Substitutions in a nanobody modelled against a NIPSNAP domain-containing protein

The target was a NIPSNAP domain-containing protein from Pseudomonadota, with the sequence: MMKQVIAATLLMGLALPAAAQEREPGKPVAVHFVKFKPGSLDRISEIESKYFDPAAEKVGIRPIIIRMASGDWDRQYIFPMKSMGDLDYTTTPENKAWLAEVDKLAGAPGSAQKLLAEWGGAIVRDKHDFGFSDQK

Its site combined an aromatic pocket between helices and strands, a largely polar strand, and a short helix leading into a loop. The binder was a nanobody (VHH), which started as: QVQLQESGGGLVQAGGSLRLSCAASGSVFSFNAVGWYRQAPGKQRELVAHSRLIRPPYYADSVKGRFTISRDNAKNTVYLQMNSLKPEDTAVYYCNAKYRLFLAEALDYWGQGTQVTVSS

This is the structural model for those sequences.
């Protein structure tokens, strides 16, 4: 992956290889906290369960969706990423594959954009974060 | 809804400096790509600078070394510091922000633009 890692050797008190002993960051994730309009959660859940979630599974992505029991948010979404660098792109192959699968599940091209407009239009406020999950 | 407002344009002599600002409602600048584009009369809009979250910023070759993009997340504001300005930098400058929904591609939001005029 990164060649500069090979050059960085730090003492661990025992014999090398230091590169094999370097701590890896956990799995990179994007996090989205959302508060939806009152009365929208049943429809949001329907869109997710019928279209968004099965499409994500088909393309090999398994978001963690937390239905919040307290606090200021309704949902927390945790999206695994291949690398933190994915945040720098407007579109990734995974984004395109997911959109295409949503279209297929909904039966027509352009359906994904309509469902996204409905899903996103229900957002009252939100927050995006990112980090590393300790799980692999 | 995300709204973007540019400011800081104006008339400046060649060799001078300006600092453009783009203020946004919400948290758009904290977690998404933000860019500056420009459009001179009779020309197509072109990317000038693009803030990236992980990698260093991108700059068009024509402005590299002279322009610096930065952001202040506490103010939801992105800046374009423009130094050593040339008459060919004359254009309307637009702020653009990208916002992601679920696993979709990022959506584009645009400001109204601010005029920069560089005199000889």
């Amino acid at each position: 992956m990164m060649k500069q890692v090979i050059a960085a050797t730090l003492l661990m008190g025992l014999a090398l290889p230091a590169a094999a002993q370097e701590r890896e960051p956990g799995k990179p994730v994007a996090v989205h906290f959302v508060k939806f309009k009152p009365g929208s959660l049943d429809r949001i859940s329907e869109i997710e369960s019928k279209y968004f979630d099965p499409a994500a599974e088909k393309v090999g992505i398994r978001p963690i969706i937390i239905r919040m029991a307290s606090g200021d948010w309704d949902r927390q979404y945790i999206f695994p990423m291949k690398s933190m660098g994915d945040l720098d792109y407007t579109t990734t192959p995974e984004n395109k594959a997911w959109l295409a699968e949503v279209d297929k599940l909904a039966g027509a091209p352009g359906s994904a954009q309509k469902l996204l407009a409905e899903w996103g239009g229900a957002i009252v406020r939100d927050k995006h974060d990112f980090g590393f999950s300790d799980q692999k | 809804q995300v709204q973007l407002q540019e400011s800081g344009g104006g008339l400046v002599q060649a060799g001078g400096s300006l600092r453009l600002s783009c203020a946004a409602s919400g948290s758009v600048f904290s977690f998404n790509a933000v860019g500056w584009y420009r459009q001179a009369p009779g020309k197509q809009r072109e990317l000038v600078a693009h803030s990236r979250l992980i990698r260093p910023p991108y700059y068009a070759d024509s402005v590299k070394g002279r322009f610096t993009i930065s952001r202040d997340n506490a103010k939801n504001t992105v800046y374009l510091q423009m130094n050593s300005l040339k008459p060919e930098d004359t254009a309307v400058y637009y702020c653009n922000a990208k916002y992601r929904l679920f696993l979709a591609e990022a959506l584009d939001y645009w400001g109204q633009g601010t005029q920069v005029t560089v005199s000889s």

All structures and outcomes were computed, and none was measured in an assay. Numbering is sequential along each chain and follows no antibody scheme.

Initially, the binder's CDR3 loop placed Phe102 and Leu103 in the pocket, near target Phe79 and Trp98. CDR2 gathered around target Asp88, and CDR1 lay against the strand carrying target His128. Each round modified the working design, meaning the best so far, and was compared with it.

Round 1 combined Phe102Tyr and Glu105Tyr, and predicted binding was essentially unchanged. Binder Tyr102 kept its aromatic neighbours, reached target Glu48 and formed a hydrogen bond with target Asp53. Position 105 exchanged target Thr91 and Leu99 for Thr90, while nearby CDR3 residues lost contact with target Ala56 and Leu116. Gains and losses may have cancelled, and neither substitution was kept.

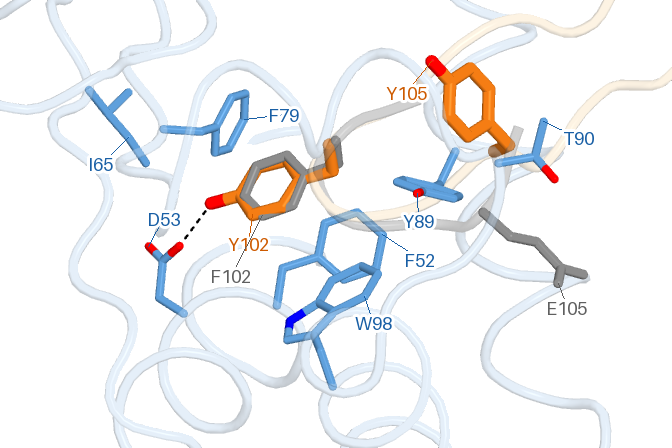
Phe102Tyr and Glu105Tyr near target Phe52, Asp53, Thr90 and Trp98, with old side chains in gray, new ones in orange and target residues in blue. Throughout, dashed lines are the polar contacts of just the one model drawn; the text goes by what most predictions agree on, which may be fewer bonds.

As a result of Arg55Ser and Phe102Tyr in round 2, predicted affinity was neither gained nor lost. Binder Ser55 replaced a salt bridge to target Asp88 with a hydrogen bond and gave up target Tyr89, but its backbone bond to Asp88 survived. Binder Tyr102 again bonded to target Asp53. The salt bridge therefore appeared dispensable, at least in this pairing. The starting design stayed in place.

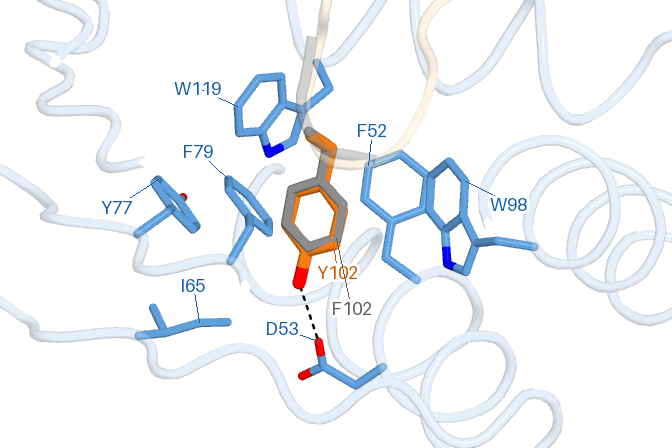
Phe102Tyr among target Phe52, Asp53, Tyr77, Phe79, Trp98 and Trp119.

In round 3, modelling suggested that with Arg55Ser and Phe102Gly the binder lost affinity. The variant could not be placed reliably on the target and was discarded. Because Ser55 had been tolerated alongside Tyr102, the likely cause was glycine, which has no side chain to fill the aromatic pocket.

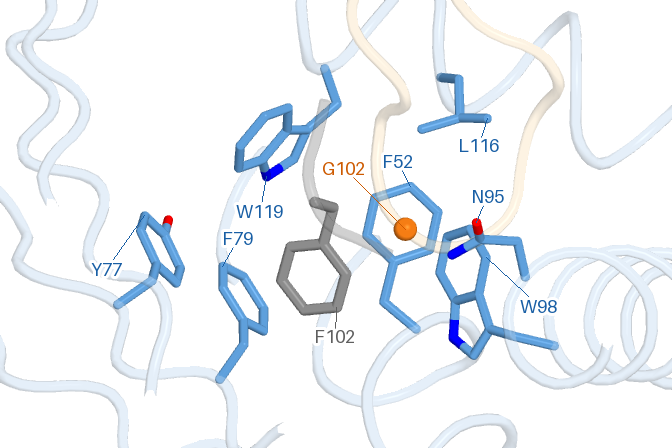
Phe102Gly laid onto the earlier design's pose, with target Phe52, Tyr77, Phe79, Trp98 and Trp119.

Introducing Leu53Val and Glu105Tyr in round 4 raised predicted binding. Binder Val53 kept its contact with target Leu87 and its backbone bond to target Asp88, and also met target Phe130. Binder Tyr105 rested against target Thr90, as in round 1. The shorter, branched valine may have fitted this hydrophobic patch better, although neither substitution was tested alone. Both entered the working design.

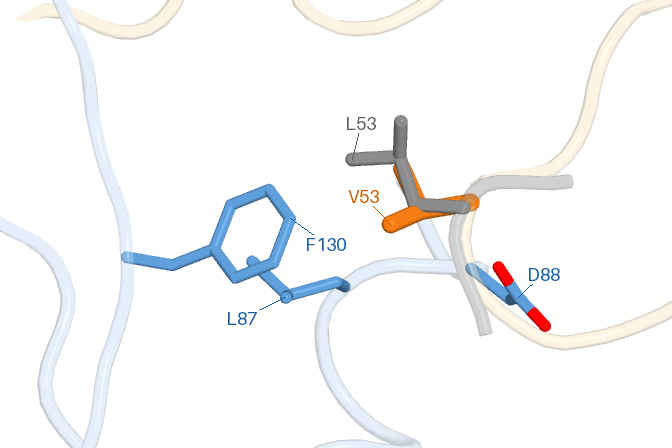
Leu53Val beside target Leu87, Asp88 and Phe130.

For Ser27Glu and Lys98Tyr in round 5, the computed verdict was unfavorable. Binder position 27 had no stable target contact in either form, and position 98 lay against target Thr90 in both. Elsewhere, CDR3 gained target Ala56 and lost target Leu116. These small changes did not clearly explain the decline, and the pair was dropped.

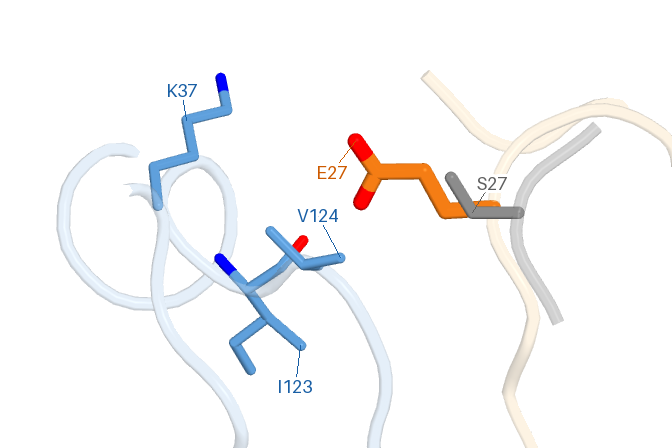
Ser27Glu with target Lys37, Ile123 and Val124.

Round 6 paired Phe102Ala with Tyr105Asn, and predicted binding weakened. Binder Ala102 retained only target Tyr77 from the pocket, Asn105 merely grazed the target loop, and the nanobody shifted on the site. The result agreed with round 3 in suggesting a need for a ring at position 102, though losing Tyr105 may also have contributed. The working design was retained.

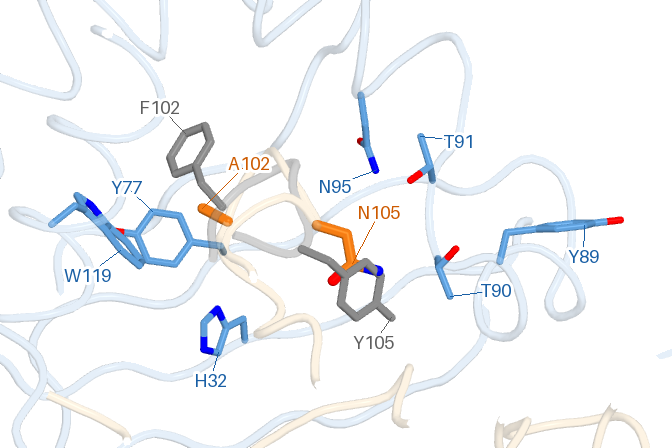
Phe102Ala and Tyr105Asn with target Tyr77, Tyr89, Thr90, Asn95 and Trp119.

With Ile54Asp and Phe102Tyr in round 7, predicted affinity fell. Binder Asp54 hardly reached target Met84, and binder residues 53 to 55 all lost their backbone hydrogen bonds to target Asp88. Binder Tyr102 made its usual contacts, so the probable cause was a negative charge placed beside target Asp88, where a hydrophobic side chain had been. The variant was set aside.

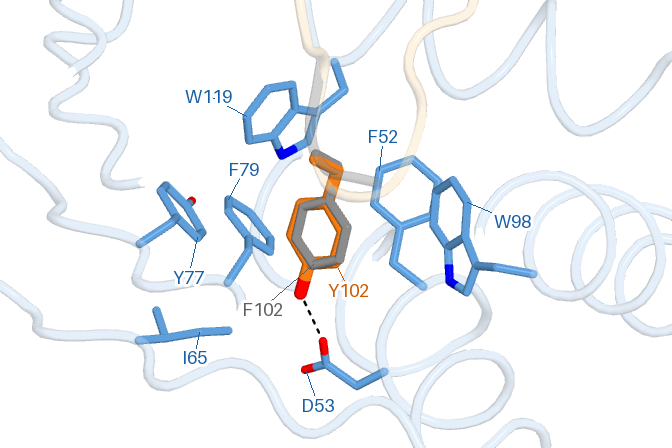
Phe102Tyr with target Phe52, Asp53, Ile65, Tyr77 and Trp119.

In round 8, modelling indicated that upon Phe29Leu and Leu101Ala the binder gained affinity. Binder Leu29 settled against target Ile123, which phenylalanine had only brushed, and Ala101 kept target Leu116 and Trp119 while releasing Gly120. New hydrogen bonds linked binder Ser30 to target Asp126 and His128, and binder Tyr99 to target His32. Together, the smaller side chains may have let the loops sit closer to the strands. Both were carried forward.

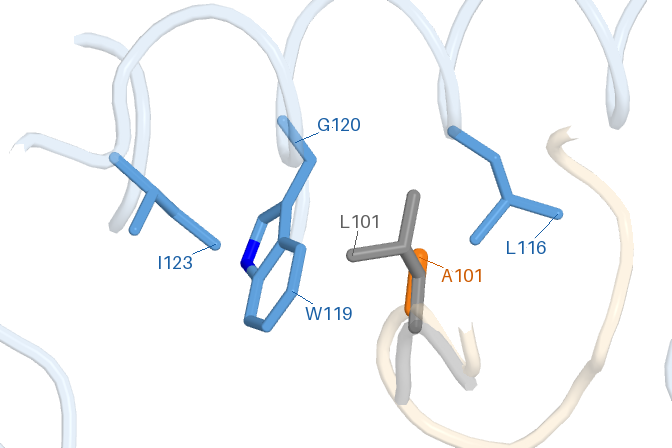
Leu101Ala beside target Leu116, Trp119, Gly120 and Ile123.

Introducing Arg52Gly and Phe102Tyr in round 9 left predicted binding about the same. Binder Gly52 gave up most of the arginine's contact with target Asp88. Binder Tyr102 traded target Pro63 and Ile65 for the bond to Asp53, and binder Tyr105 gained target Tyr89 and a bond to the backbone of Leu87. These changes may have offset one another, and neither substitution was adopted.

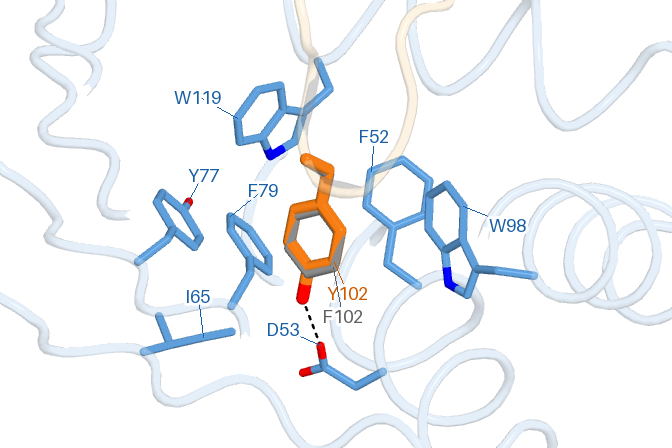
Phe102Tyr among target Asp53, Ile65, Tyr77, Phe79 and Trp98.

For Val28Ala and Asn32Val in round 10, the predicted effect was neutral. Binder position 28 touched target Arg125 with either side chain. Binder Val32 kept target His128 and added Phe130, while binder Ile54 lost target Leu87. Both CDR1 positions seemed tolerant of these modest changes, and the working design stayed as it was.

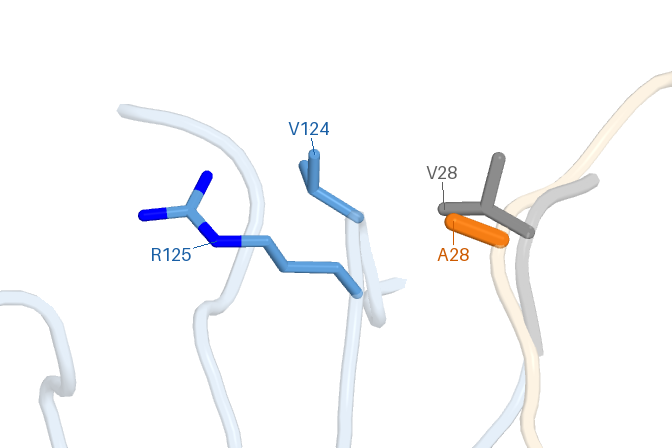
Val28Ala next to target Val124 and Arg125.

Round 11 combined Ile54Asp and Leu103Asn, and predicted binding weakened sharply. No reliable bound arrangement emerged. In the working design, binder Ile54 had lain against target Met84, Leu87 and Phe130, and binder Leu103 against target Ile61, Phe79 and Trp98. Polar groups are costly to bury against such surfaces, which plausibly undermined both patches at once. The pair was rejected.

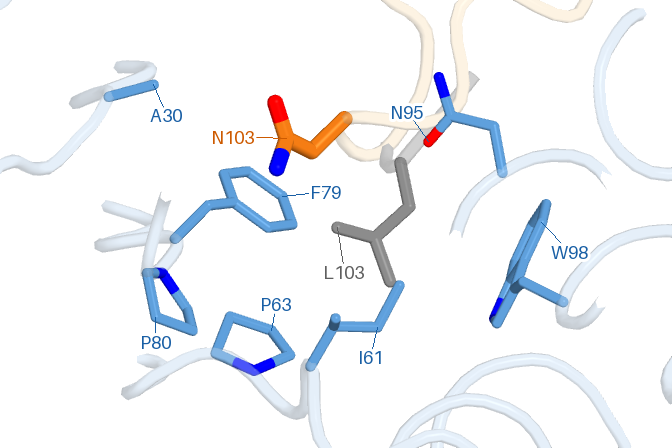
Leu103Asn with target Ile61, Pro63, Phe79, Asn95 and Trp98.

As a result of Ile54His and Tyr99Arg in round 12, much of the predicted affinity was lost, and the binder's placement was uncertain. Histidine is more polar than isoleucine and differently shaped, while arginine probably could not reproduce the way binder Tyr99 bonded to target His32 and Asp126 while resting on Ile123 and His128. Their separate effects were unresolved, and neither was kept.

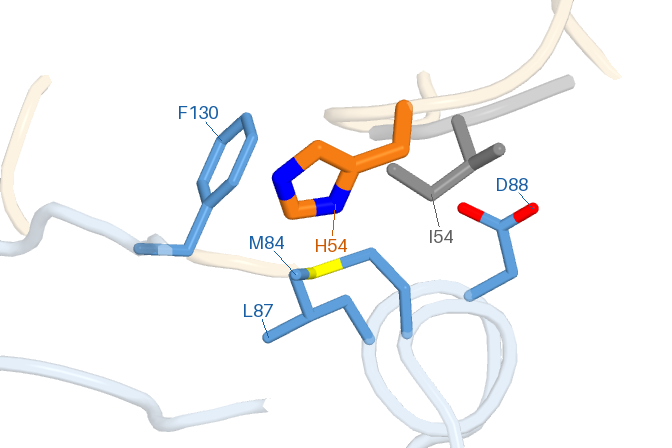
Ile54His laid onto the earlier design's pose, with target Met84, Leu87, Asp88 and Phe130.

In round 13, modelling suggested that with Ala33Ile and Phe102Tyr the binder gained affinity. Binder Ile33 only skimmed target Leu87, Asp88 and Thr90, while Tyr102 bonded to target Asp53. Binder Arg100 gained target Leu87, and Tyr105 engaged target Leu87 and Tyr89 as in round 9. Earlier pairings with Tyr102 had brought no gain, so Ile33 or the combination may have helped seat CDR3, although the contacts did not settle this. Both joined the working design.

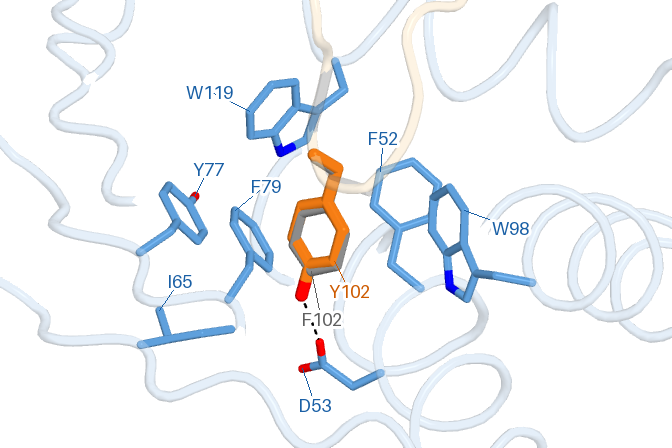
Phe102Tyr surrounded by target Phe52, Asp53, Tyr77, Trp98 and Trp119.

Introducing Val28Ser and Leu103Phe in round 14 left predicted binding at a similar level. Binder Phe103 additionally reached target Ala56 and Pro63 but lost the backbone bond to target Asn95. In CDR1, position 28 lost its backbone pairing with target Asp126, and Ser30 lost bonds to target His128. Wider packing may have balanced the lost hydrogen bonds, and the pair was not retained.

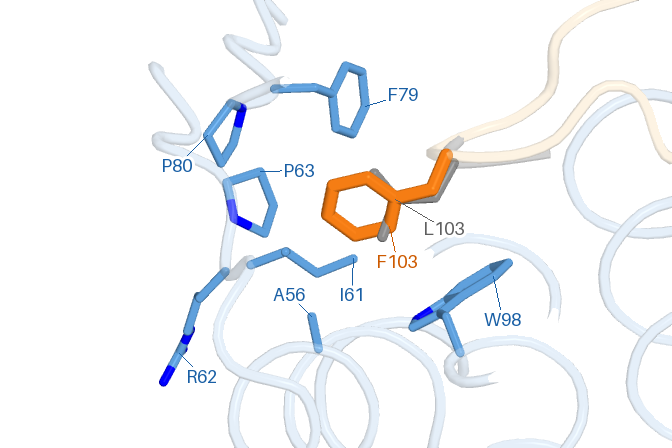
Leu103Phe among target Ala56, Ile61, Pro63, Phe79 and Trp98.

For Ile54Leu and Tyr105Gly in round 15, the computed verdict was strongly unfavorable. Binder Leu54 kept target Met84 and the backbone bond to Asp88 but no longer packed against target Asp88 or Phe130. Binder Gly105 lost the tyrosine's hold on target Leu87, Tyr89 and Thr90, and may have made CDR3 more flexible. Either substitution could have been responsible, and both were discarded.

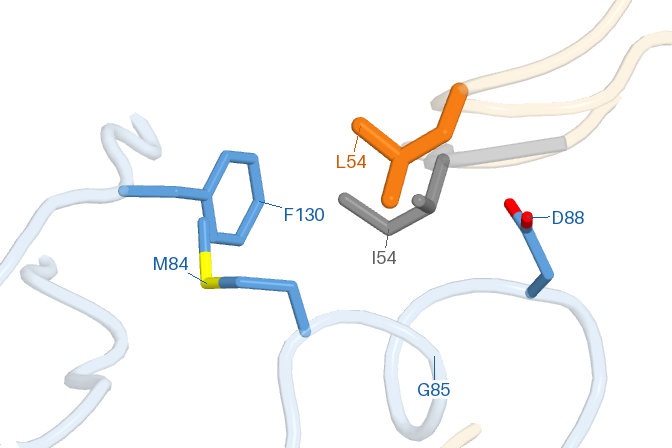
Ile54Leu beside target Met84, Gly85, Asp88 and Phe130.

The best design overall came from round 13 and carried Phe29Leu, Ala33Ile, Leu53Val, Leu101Ala, Phe102Tyr and Glu105Tyr. Its interface was modelled with confidence, and its predicted binding was far better than at the start. Its sequence was: QVQLQESGGGLVQAGGSLRLSCAASGSVLSFNIVGWYRQAPGKQRELVAHSRVIRPPYYADSVKGRFTISRDNAKNTVYLQMNSLKPEDTAVYYCNAKYRAYLAYALDYWGQGTQVTVSS

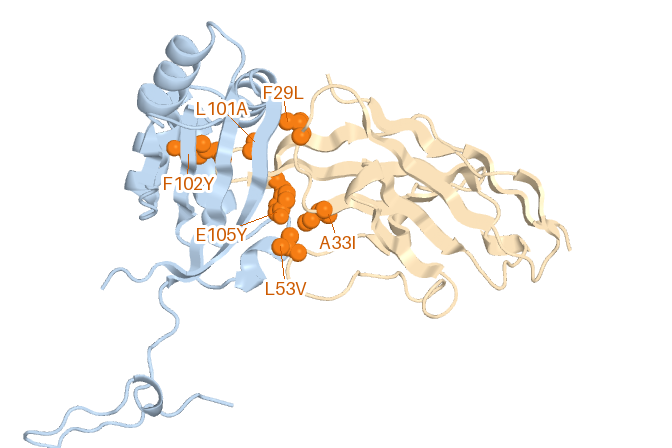
The final complex, with the target in pale blue, the binder in pale orange and side chains that differ from the start as orange spheres.

Overall, the predictions favored an aromatic ring at binder position 102, in the pocket lined by target Phe52, Tyr77, Phe79, Trp98 and Trp119. Phenylalanine and tyrosine both served, with tyrosine adding a bond to target Asp53. Leucine or phenylalanine suited binder position 103, and tyrosine at 105 suited the loop at target Tyr89 and Thr90. In CDR2, the favored arrangement had Val53 and Ile54 against target Phe130 and the backbone bonded to target Asp88. Binder Ser30 and Tyr99 held target Asp126 and His128, apparently helped by smaller residues at 29 and 101.

The predictions disfavored variants with glycine or alanine at binder position 102, aspartate, histidine or even leucine at 54, asparagine at 103, arginine at 99, glycine or asparagine at 105, or Glu27 together with Tyr98. Because all substitutions came in pairs, the best-supported preferences were those that recurred: a ring in the pocket, isoleucine at 54, and intact backbone bonds to target Asp88.